The target is a Thoeris anti-defense 2-like domain-containing protein from an unclassified Campylobacter.

Target sequence, possibly a single domain of the protein: MKIYEVLNQNKRGMGYFRSSWNIHAFIQMSYTSGIYTLYEVRDTELFKSPFEFSQEDIDASDWQVDNLCALESKLLSIQEANKNKAS

Starting nanobody, numbered sequentially along the chain: QVQLVESGGGVVQAGGSLRLSCAASGSISNIDFMAWYRQAPGNVRRLVAAIFVGDGIINYEDSVRGRFTISRDNAENTVSLQMNSLKPEDTAIYYCNVRISPEGSNKILVSWGQGTQVTVSS

The predicted pose of the binder on its target:
């Protein structure tokens, strides 16, 4: 889907991601500020940062949506796997 | 920096109820996510219920929806899991989990409780 298509389904408790991110990241909009936050795993650590759509993101057709709890669990699983690999 | 103390586990008959509690202490001013996970023998740890503190959004694993209720108290330092209509398949170690987003950092810190055993007998 294009980003506009997934955002038109705007529901509370949802996060958005691109398939090319290989479940290493997702974005969430704050309903109080309207700002998007990127949550990502980099190596063995979790990070959050402000997110703004690039032209590549707007042009992409690999946008997907899932439940925030599922996305959080996926990031945690990747972090744990990376920690085991780093040892 | 954050200490989590879990309580409320035990042995209960099928159809019964238990209430788990998790008290957070230490550097707790920037908690933005509170959750319960569980791990049954031979399985990976899986999310049961979560609260996203900023938006107040609550979500549940499908197998517990309608039976379990996650809540936090007015002090925002305790997260609880009310478990009703318990089934033998709910038998697991239950873990409290919090995420902290420290001010001035984009790094997320993850903290886990020690786990509390819940055993549901038929």
């Amino acid at each position: 889907m294009k980003i506009y298509e997934v955002l038109n389904q705007n529901k509370r408790g949802m996060g958005y991601f691109r398939s090319s991110w290989n479940i290493h990241a997702f974005i969430q909009m704050s309903y109080t500020s309207g700002i998007y936050t990127l949550y990502e795993v980099r190596d063995t650590e979790l990070f959050k940062s402000p997110f703004e759509f690039s032209q590549e993101d707007i042009d992409a057709s690999d946008w997907q949506v899932d439940n925030l709890c599922a996305l959080e669990s996926k990031l945690l699983s990747i972090q744990e796997a990376n920690k085991n690999k780093a040892s | 920096q954050v200490q989590l103390v879990e309580s409320g586990g035990g042995v209960v008959q099928a159809g019964g109820s238990l209430r788990l509690s998790c008290a957070a202490s230490g550097s707790i001013s920037n908690i933005d996510f509170m959750a319960w996970y569980r791990q049954a023998p031979g399985n990976v740890r899986r999310l049961v219920a979560a609260i996203f503190v900023g938006d107040g959004i609550i979500n549940y694993e499908d197998s517990v929806r309608g039976r379990f209720t996650i809540s936090r108290d007015n002090a925002e330092n305790t997260v609880s899991l009310q478990m009703n209509s318990l089934k033998p398949e709910d038998t697991a170690i239950y873990y409290c989990n919090v995420r902290i987003s420290p001010e001035g950092s984009n790094k997320i810190l993850v903290s886990w409780g020690q786990g509390t055993q819940v055993t549901v007998s038929s």

Every structure described here, and every judgment that an edit helps, harms or preserves binding, comes from computation rather than measurement.

## Round 1: P102E

The edit P102E, in the nanobody's CDR3, is predicted to be tolerated, ranking about level with the starting sequence. Neither proline nor glutamate keeps up any contact with the target, which probably explains why a rigid ring can be exchanged for a flexible, charged side chain with so little effect. The starting sequence remains the working design.

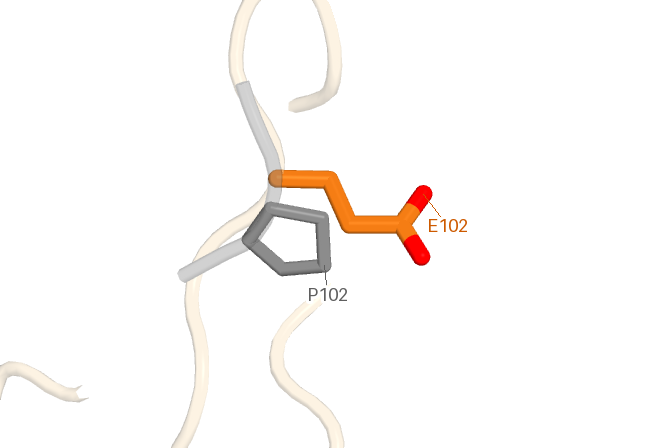
Close-up of P102E, with no target residue near enough to draw; in the close-ups, the old side chain is gray, the new one orange and target residues blue. In every panel, a dashed line is a polar contact in that particular model; only those that persist from model to model count as bonds in the text.

## Round 2: I57L+V110S

With I57L in CDR2 and V110S in CDR3, the design is far more likely to bind, by the model. Isoleucine 57 rests against G13 in a target loop, and leucine reaches the neighboring R12 as well. Valine 110 only grazes the target's L46, L76 and Q79, while serine makes no lasting contact.

Elsewhere, the binder's R45 settles against target L76, its D55 hydrogen-bonds to the backbone of target Y31, and its F52 trades contact with target E72 for Q28. Leucine branches farther from the backbone than isoleucine and may fit the loop better, but this round cannot divide the credit between the edits. Both enter the working design.

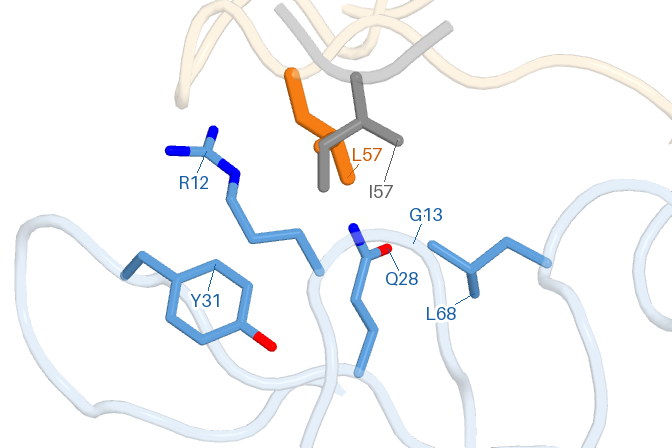
Close-up of I57L with target residues R12, G13, Q28, Y31 and L68.

## Round 3: L57A

L57A makes the modelled interaction much weaker. Where leucine lies against the target's R12 and G13, alanine merely brushes Q28. The binder's D55 also loses a hydrogen bond to target T32, and a new contact between binder N59 and target L68 does not compensate. A methyl group appears too short to cover the loop, so L57 stays.

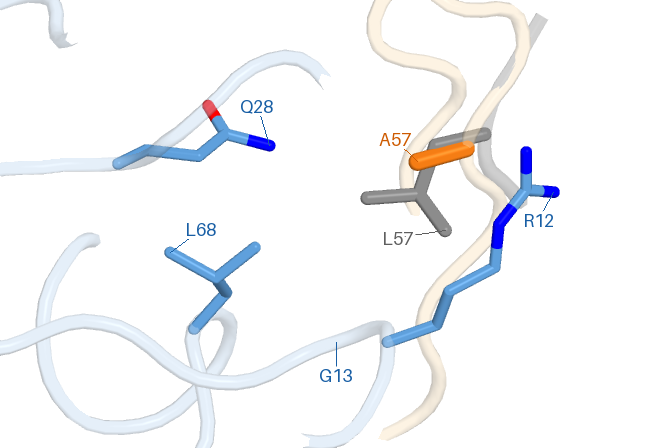
Close-up of L57A with target residues R12, G13, Q28 and L68.

## Round 4: G56N

One position earlier in CDR2, G56N leaves the ranking essentially unchanged. Glycine has no persistent contact with the target, and asparagine only skims its R12. The binder's D55 gives up its hydrogen bond to the backbone of target Y31 without evident cost. Position 56 seems to lie at the margin of the interface, and the working design keeps glycine.

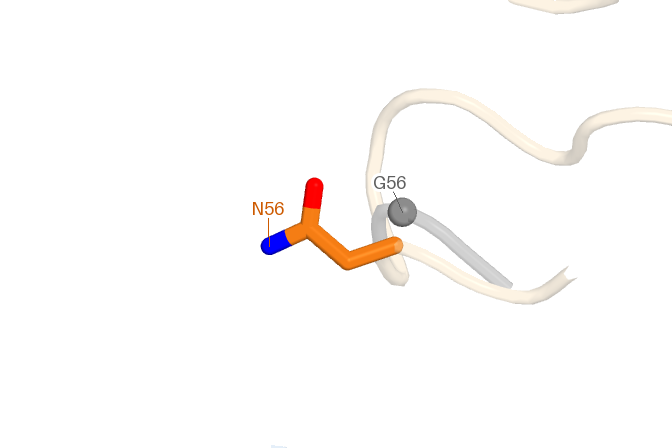
Close-up of G56N, with no target residue near enough to draw.

## Round 5: I108L

The CDR3 edit I108L is predicted to be advantageous. Both residues form a backbone hydrogen bond with L46, in a target strand, and both set their side chains against the target's Y39, L46 and K48. Leucine drops the contact that isoleucine makes with target F47. The binder also loses the contact of F52 with target Q28, and hydrogen bonds from D55 to target Y31 and from S101 to target K48.

These losses do not explain the gain, although leucine's shape may sit more comfortably on this largely nonpolar patch. L108 is carried forward.

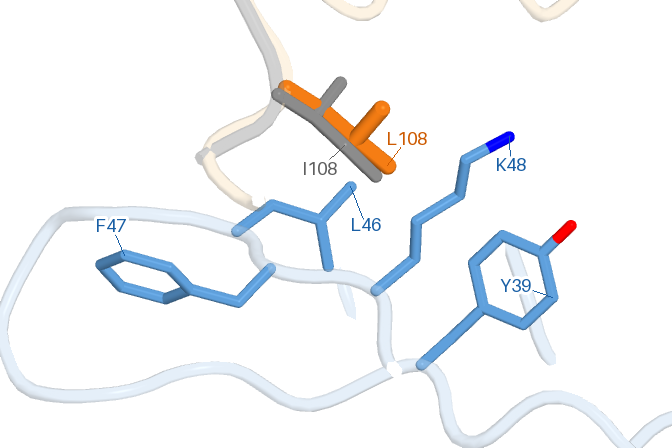
Close-up of I108L with target residues Y39, L46, F47 and K48.

## Round 6: D32S+L57F

Combining D32S in CDR1 with L57F in CDR2 produces a design that ranks far worse. Aspartate 32 forms a salt bridge with the target's K48, which the uncharged serine scarcely reaches. Phenylalanine 57 lies against target G13 and L68, abandoning leucine's contact with R12. The binder's S101 regains its hydrogen bond to K48, while its D55 leaves target S30. The lost charge pair, the bulky ring or both could be responsible, and neither edit is kept.

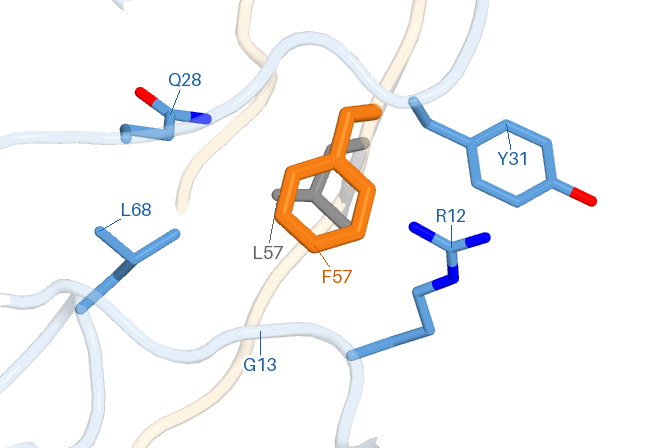
Close-up of L57F with target residues R12, G13, Q28, Y31 and L68.

## Round 7: N106T

After N106T in CDR3, the nanobody is about as likely to bind as before, by the model. Threonine gives up asparagine's contact with the target's F47 but preserves the backbone hydrogen bond to K48. Because that bond joins main-chain atoms on both partners, it can survive a change of side chain, and it is plausibly the main contribution of this position. The working design retains N106.

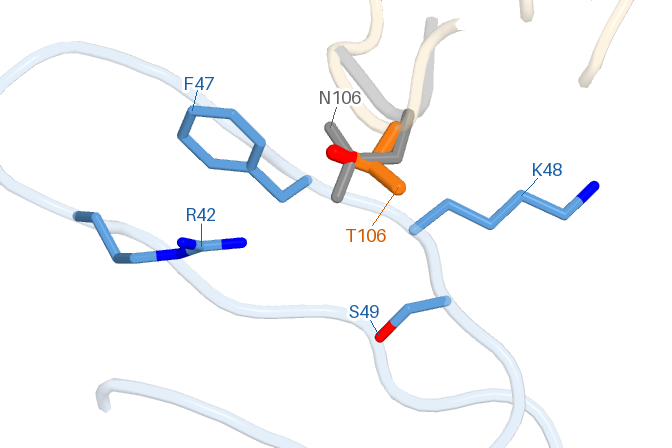
Close-up of N106T with target residues R42, F47, K48 and S49.

## Round 8: K107R

The modelled interaction holds steady with K107R, at the next CDR3 position. Arginine lies along the target's E45 and F47 as lysine does, although lysine's salt bridge with E45 is absent. Either long, basic side chain seems able to cover this stretch of strand, and the charge pair may add little. The edit is not adopted.

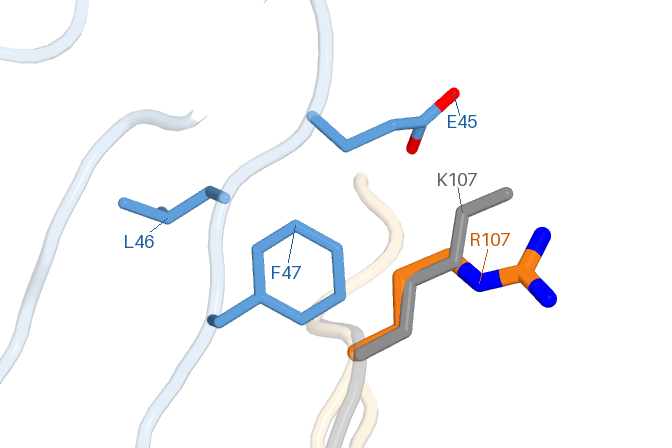
Close-up of K107R with target residues E45, L46 and F47.

## Round 9: R99F

R99F, near the start of CDR3, is predicted to be severely damaging. Arginine touches the target's L46 and forms a salt bridge with E72, linking a strand to the helix. With phenylalanine, the model cannot place the nanobody reliably, so no new contacts can be described. The likely cause is that an aromatic ring offers neither the positive charge nor the flexible reach needed to meet E72. R99 remains.

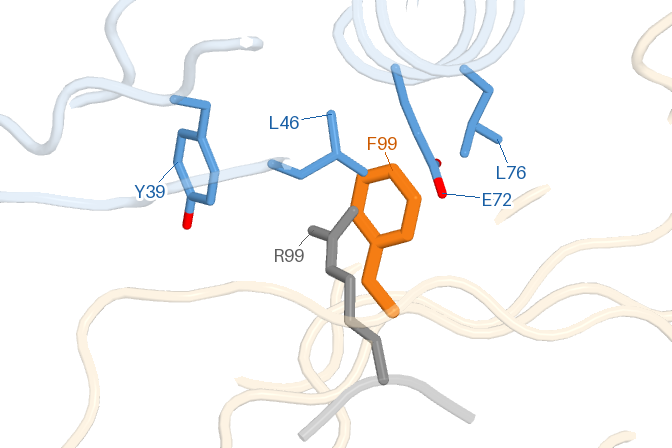
Close-up of R99F with target residues Y39, L46, E72 and L76.

## Round 10: S101G

The design ranks about the same when CDR3 carries S101G. In the working design, serine makes only glancing contact with the target's K48, and glycine makes none that persists. The salt bridge between binder K107 and target E45 disappears again without a penalty, which supports the reading of round 8. The serine hydroxyl looks dispensable, but removing it brings no advantage and S101 is retained.

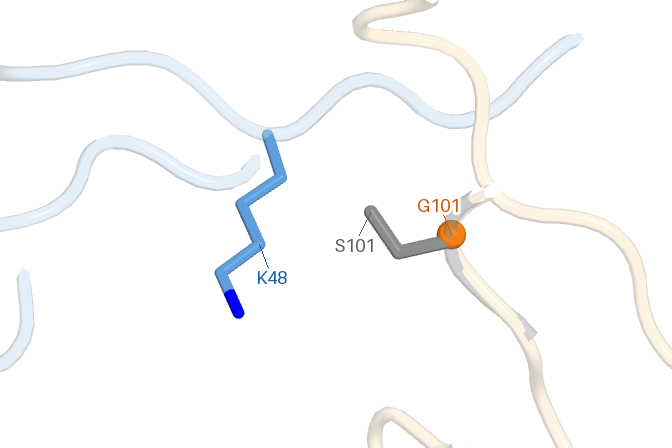
Close-up of S101G with target residue K48.

## Round 11: N59H

N59H, in CDR2, weakens the modelled interaction. Asparagine hydrogen-bonds to the target's N67 and to the backbone of G13, while also touching C69. Histidine sits against G13, L68 and C69 but makes neither bond. The nearby framework is affected too, as the binder's Y60 backbone and D62 lose their hydrogen bonds to target N67. The small amide appears to support a polar network that the ring cannot reproduce, and the working design keeps N59.

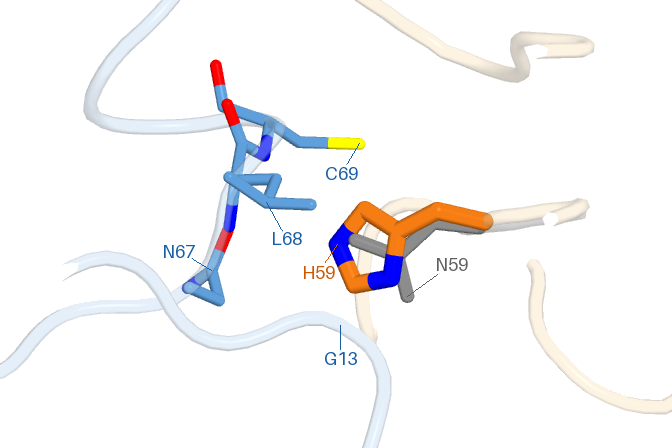
Close-up of N59H with target residues G13, N67, L68 and C69.

## Round 12: L57I+L108I

Restoring both original isoleucines through L57I+L108I makes the design much less likely to bind, by the model. Isoleucine 57 loses leucine's contact with the target's R12 and only just reaches Q28. Isoleucine 108 keeps the existing contacts and adds target F47, and the binder's S101 hydrogen-bonds to target K48 once more.

The drop is larger than the gain from I108L alone, which suggests that position 57 also matters. Since S110 is still present, the result further points to L57 as a contributor in round 2. Both leucines stay.

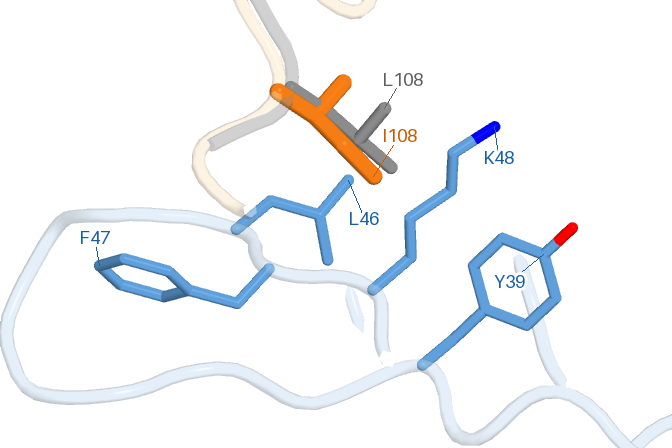
Close-up of L108I with target residues Y39, L46, F47 and K48.

## Round 13: D32G

On its own, the CDR1 edit D32G ranks worse. Glycine has no sustained contact with the target, so the salt bridge to its K48 is gone, and the binder's L57 also slips away from target R12. Together with round 6, this suggests that a negative charge facing K48 is useful, although glycine may additionally loosen the loop. D32 is retained.

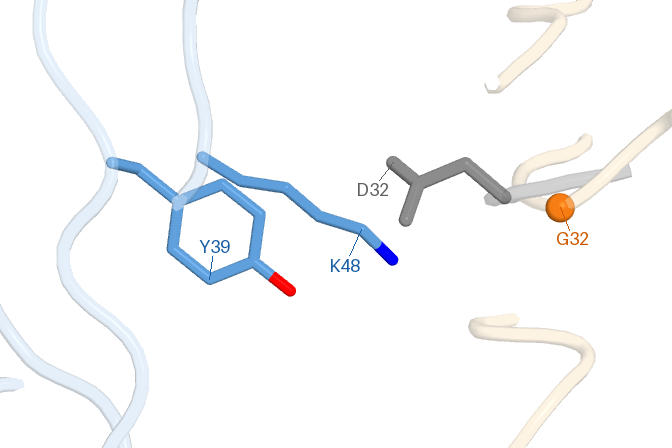
Close-up of D32G with target residues Y39 and K48.

## Round 14: F52Y

The modelled interaction gets stronger with F52Y in CDR2. Phenylalanine rests on L68 of the target helix, and tyrosine keeps that contact while also meeting Q28 and hydrogen-bonding to E72. The added hydroxyl suits a site where a nonpolar surface borders a carboxylate. This apparently outweighs the loss of binder D55's contact and hydrogen bond with target S30, and of binder N59's contact with target C69. Y52 joins the working design.

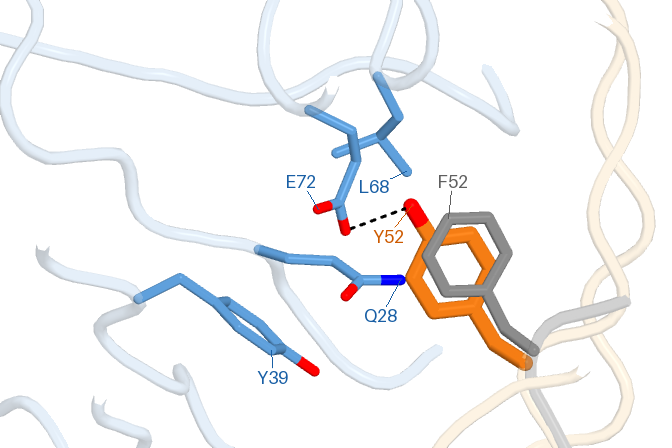
Close-up of F52Y with target residues Q28, Y39, L68 and E72.

## Round 15: N59R

With N59R, the nanobody is less likely to bind, by the model. Arginine lies against the target's G13 and L68 but lacks asparagine's hydrogen bonds to G13 and N67, and the binder's Y60 backbone again loses its bond to N67. Added contacts from binder Y52 to target E72 and from binder D55 to target S30 do not make up the difference. As with histidine, a larger polar side chain seems unable to match the amide's geometry, so N59 stays.

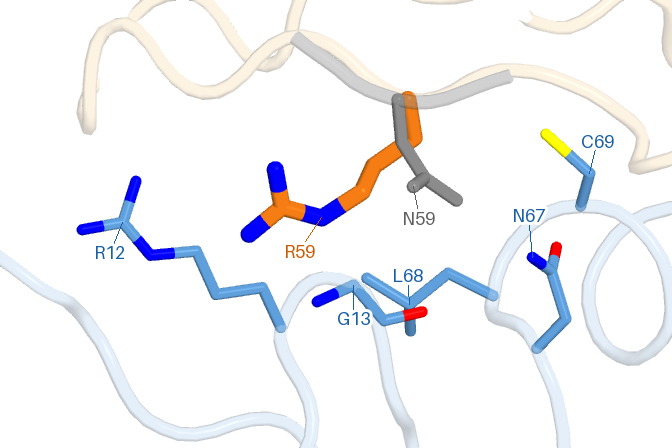
Close-up of N59R with target residues R12, G13, N67, L68 and C69.

## Round 16: Y52G+N59G

The paired CDR2 edits Y52G+N59G are predicted to be strongly damaging. Glycine 52 loses tyrosine's hold on the target's Q28, L68 and E72, while glycine 59 replaces the hydrogen bonds to G13 and N67 with a faint touch on C69. The binder's L57 and R99 also part from target G13 and L46, respectively, though its S101 and L108 pick up K48 and F47. Stripping both side chains probably leaves CDR2 with little grip, but their shares cannot be separated. The working design is unchanged.

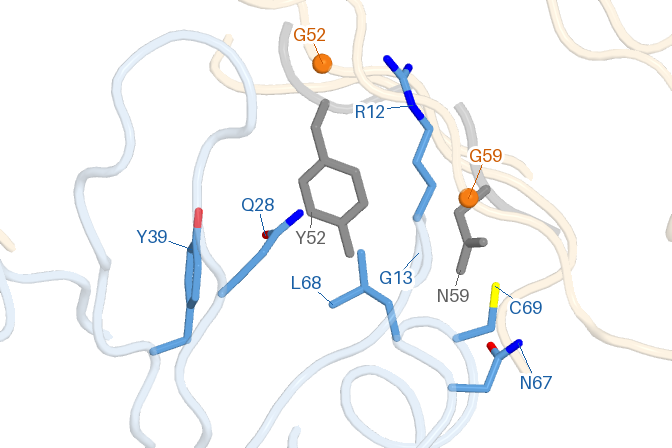
Close-up of Y52G+N59G with target residues R12, G13, Q28, Y39, N67, L68 and C69.

## Round 17: N106T+K107R

Applied together in CDR3, N106T+K107R is predicted to be tolerated, with no clear gain or loss. Threonine maintains the backbone bond to the target's K48, and arginine keeps the contacts with E45 and F47, this time adding a salt bridge to E45. The binder's L57, E61 and L108 also come against target Y31, C69 and F47, respectively. Extra contacts evidently need not improve a design, and neither edit is carried forward.

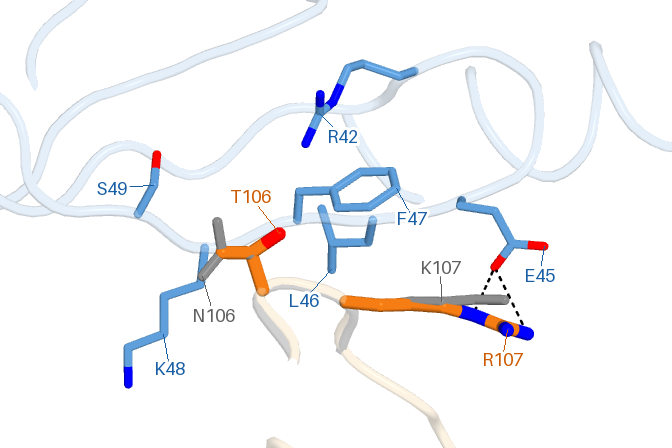
Close-up of N106T+K107R with target residues R42, E45, L46, F47, K48 and S49.

## Round 18: Y52N

Y52N ranks worse than the working design. Asparagine comes only lightly against the target's Q28 and Y39, losing tyrosine's contact with L68 and its hydrogen bond to E72. The binder's L57 and N59 both disengage from target G13, with N59 moving against L68. Polarity alone seems insufficient at position 52, where the ring provides both surface and reach. Tyrosine is kept.

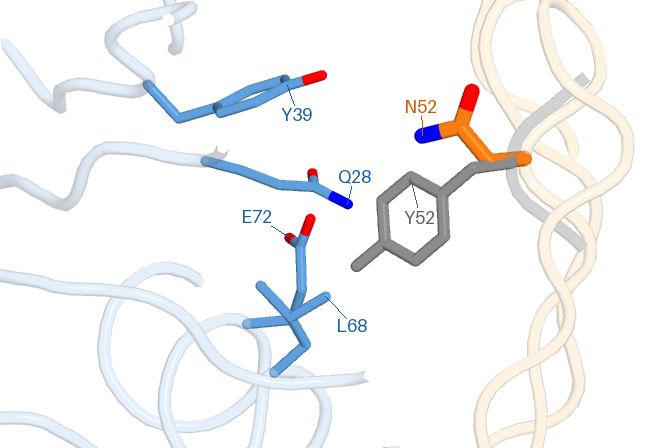
Close-up of Y52N with target residues Q28, Y39, L68 and E72.

## What the predictions favor

The best design overall carries F52Y+I57L+I108L+V110S. It ranks far better than the starting nanobody, and its interface is predicted with confidence.

Final sequence: QVQLVESGGGVVQAGGSLRLSCAASGSISNIDFMAWYRQAPGNVRRLVAAIYVGDGLINYEDSVRGRFTISRDNAENTVSLQMNSLKPEDTAIYYCNVRISPEGSNKLLSSWGQGTQVTVSS

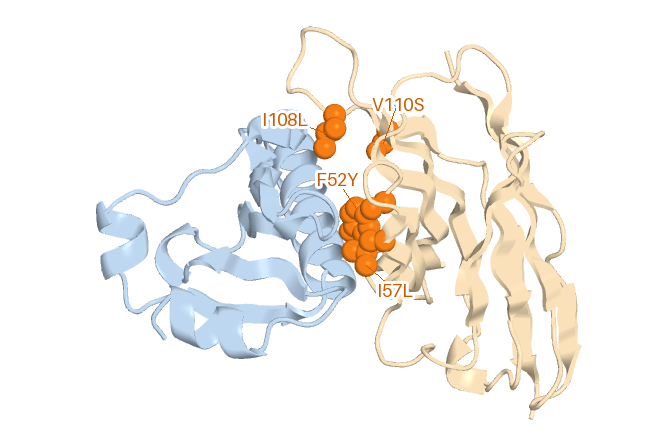
The whole final complex, with the target in pale blue, the binder in pale orange and side chains that differ from the start as orange spheres.

Along the target helix, the predictions favor an arginine at binder position 99 to pair with E72, and an aromatic residue at 52 to cover L68, preferably tyrosine, which also bonds to E72. The binder's F33, Y37, R45, L47 and W112 contact the same helix, but their importance is untested. Beside the target's R12, G13 and N67, the preferred residues are leucine at 57 and asparagine at 59, a nonpolar cover next to a compact hydrogen-bonding amide.

At the target strand spanning L46 to K48, the model favors backbone pairing through binder positions 106 and 108, leucine at 108, and aspartate at 32 opposite the lysine. Binder positions 56, 101, 102, 106 and 107 accept the substitutions tried without benefit, and the contribution of S110 is unresolved.

The changes to avoid, on these predictions, are replacing R99 with an aromatic ring, removing the charge at 32, shrinking the side chain at 52 or 57, and exchanging N59 for a larger residue that breaks its hydrogen bonds.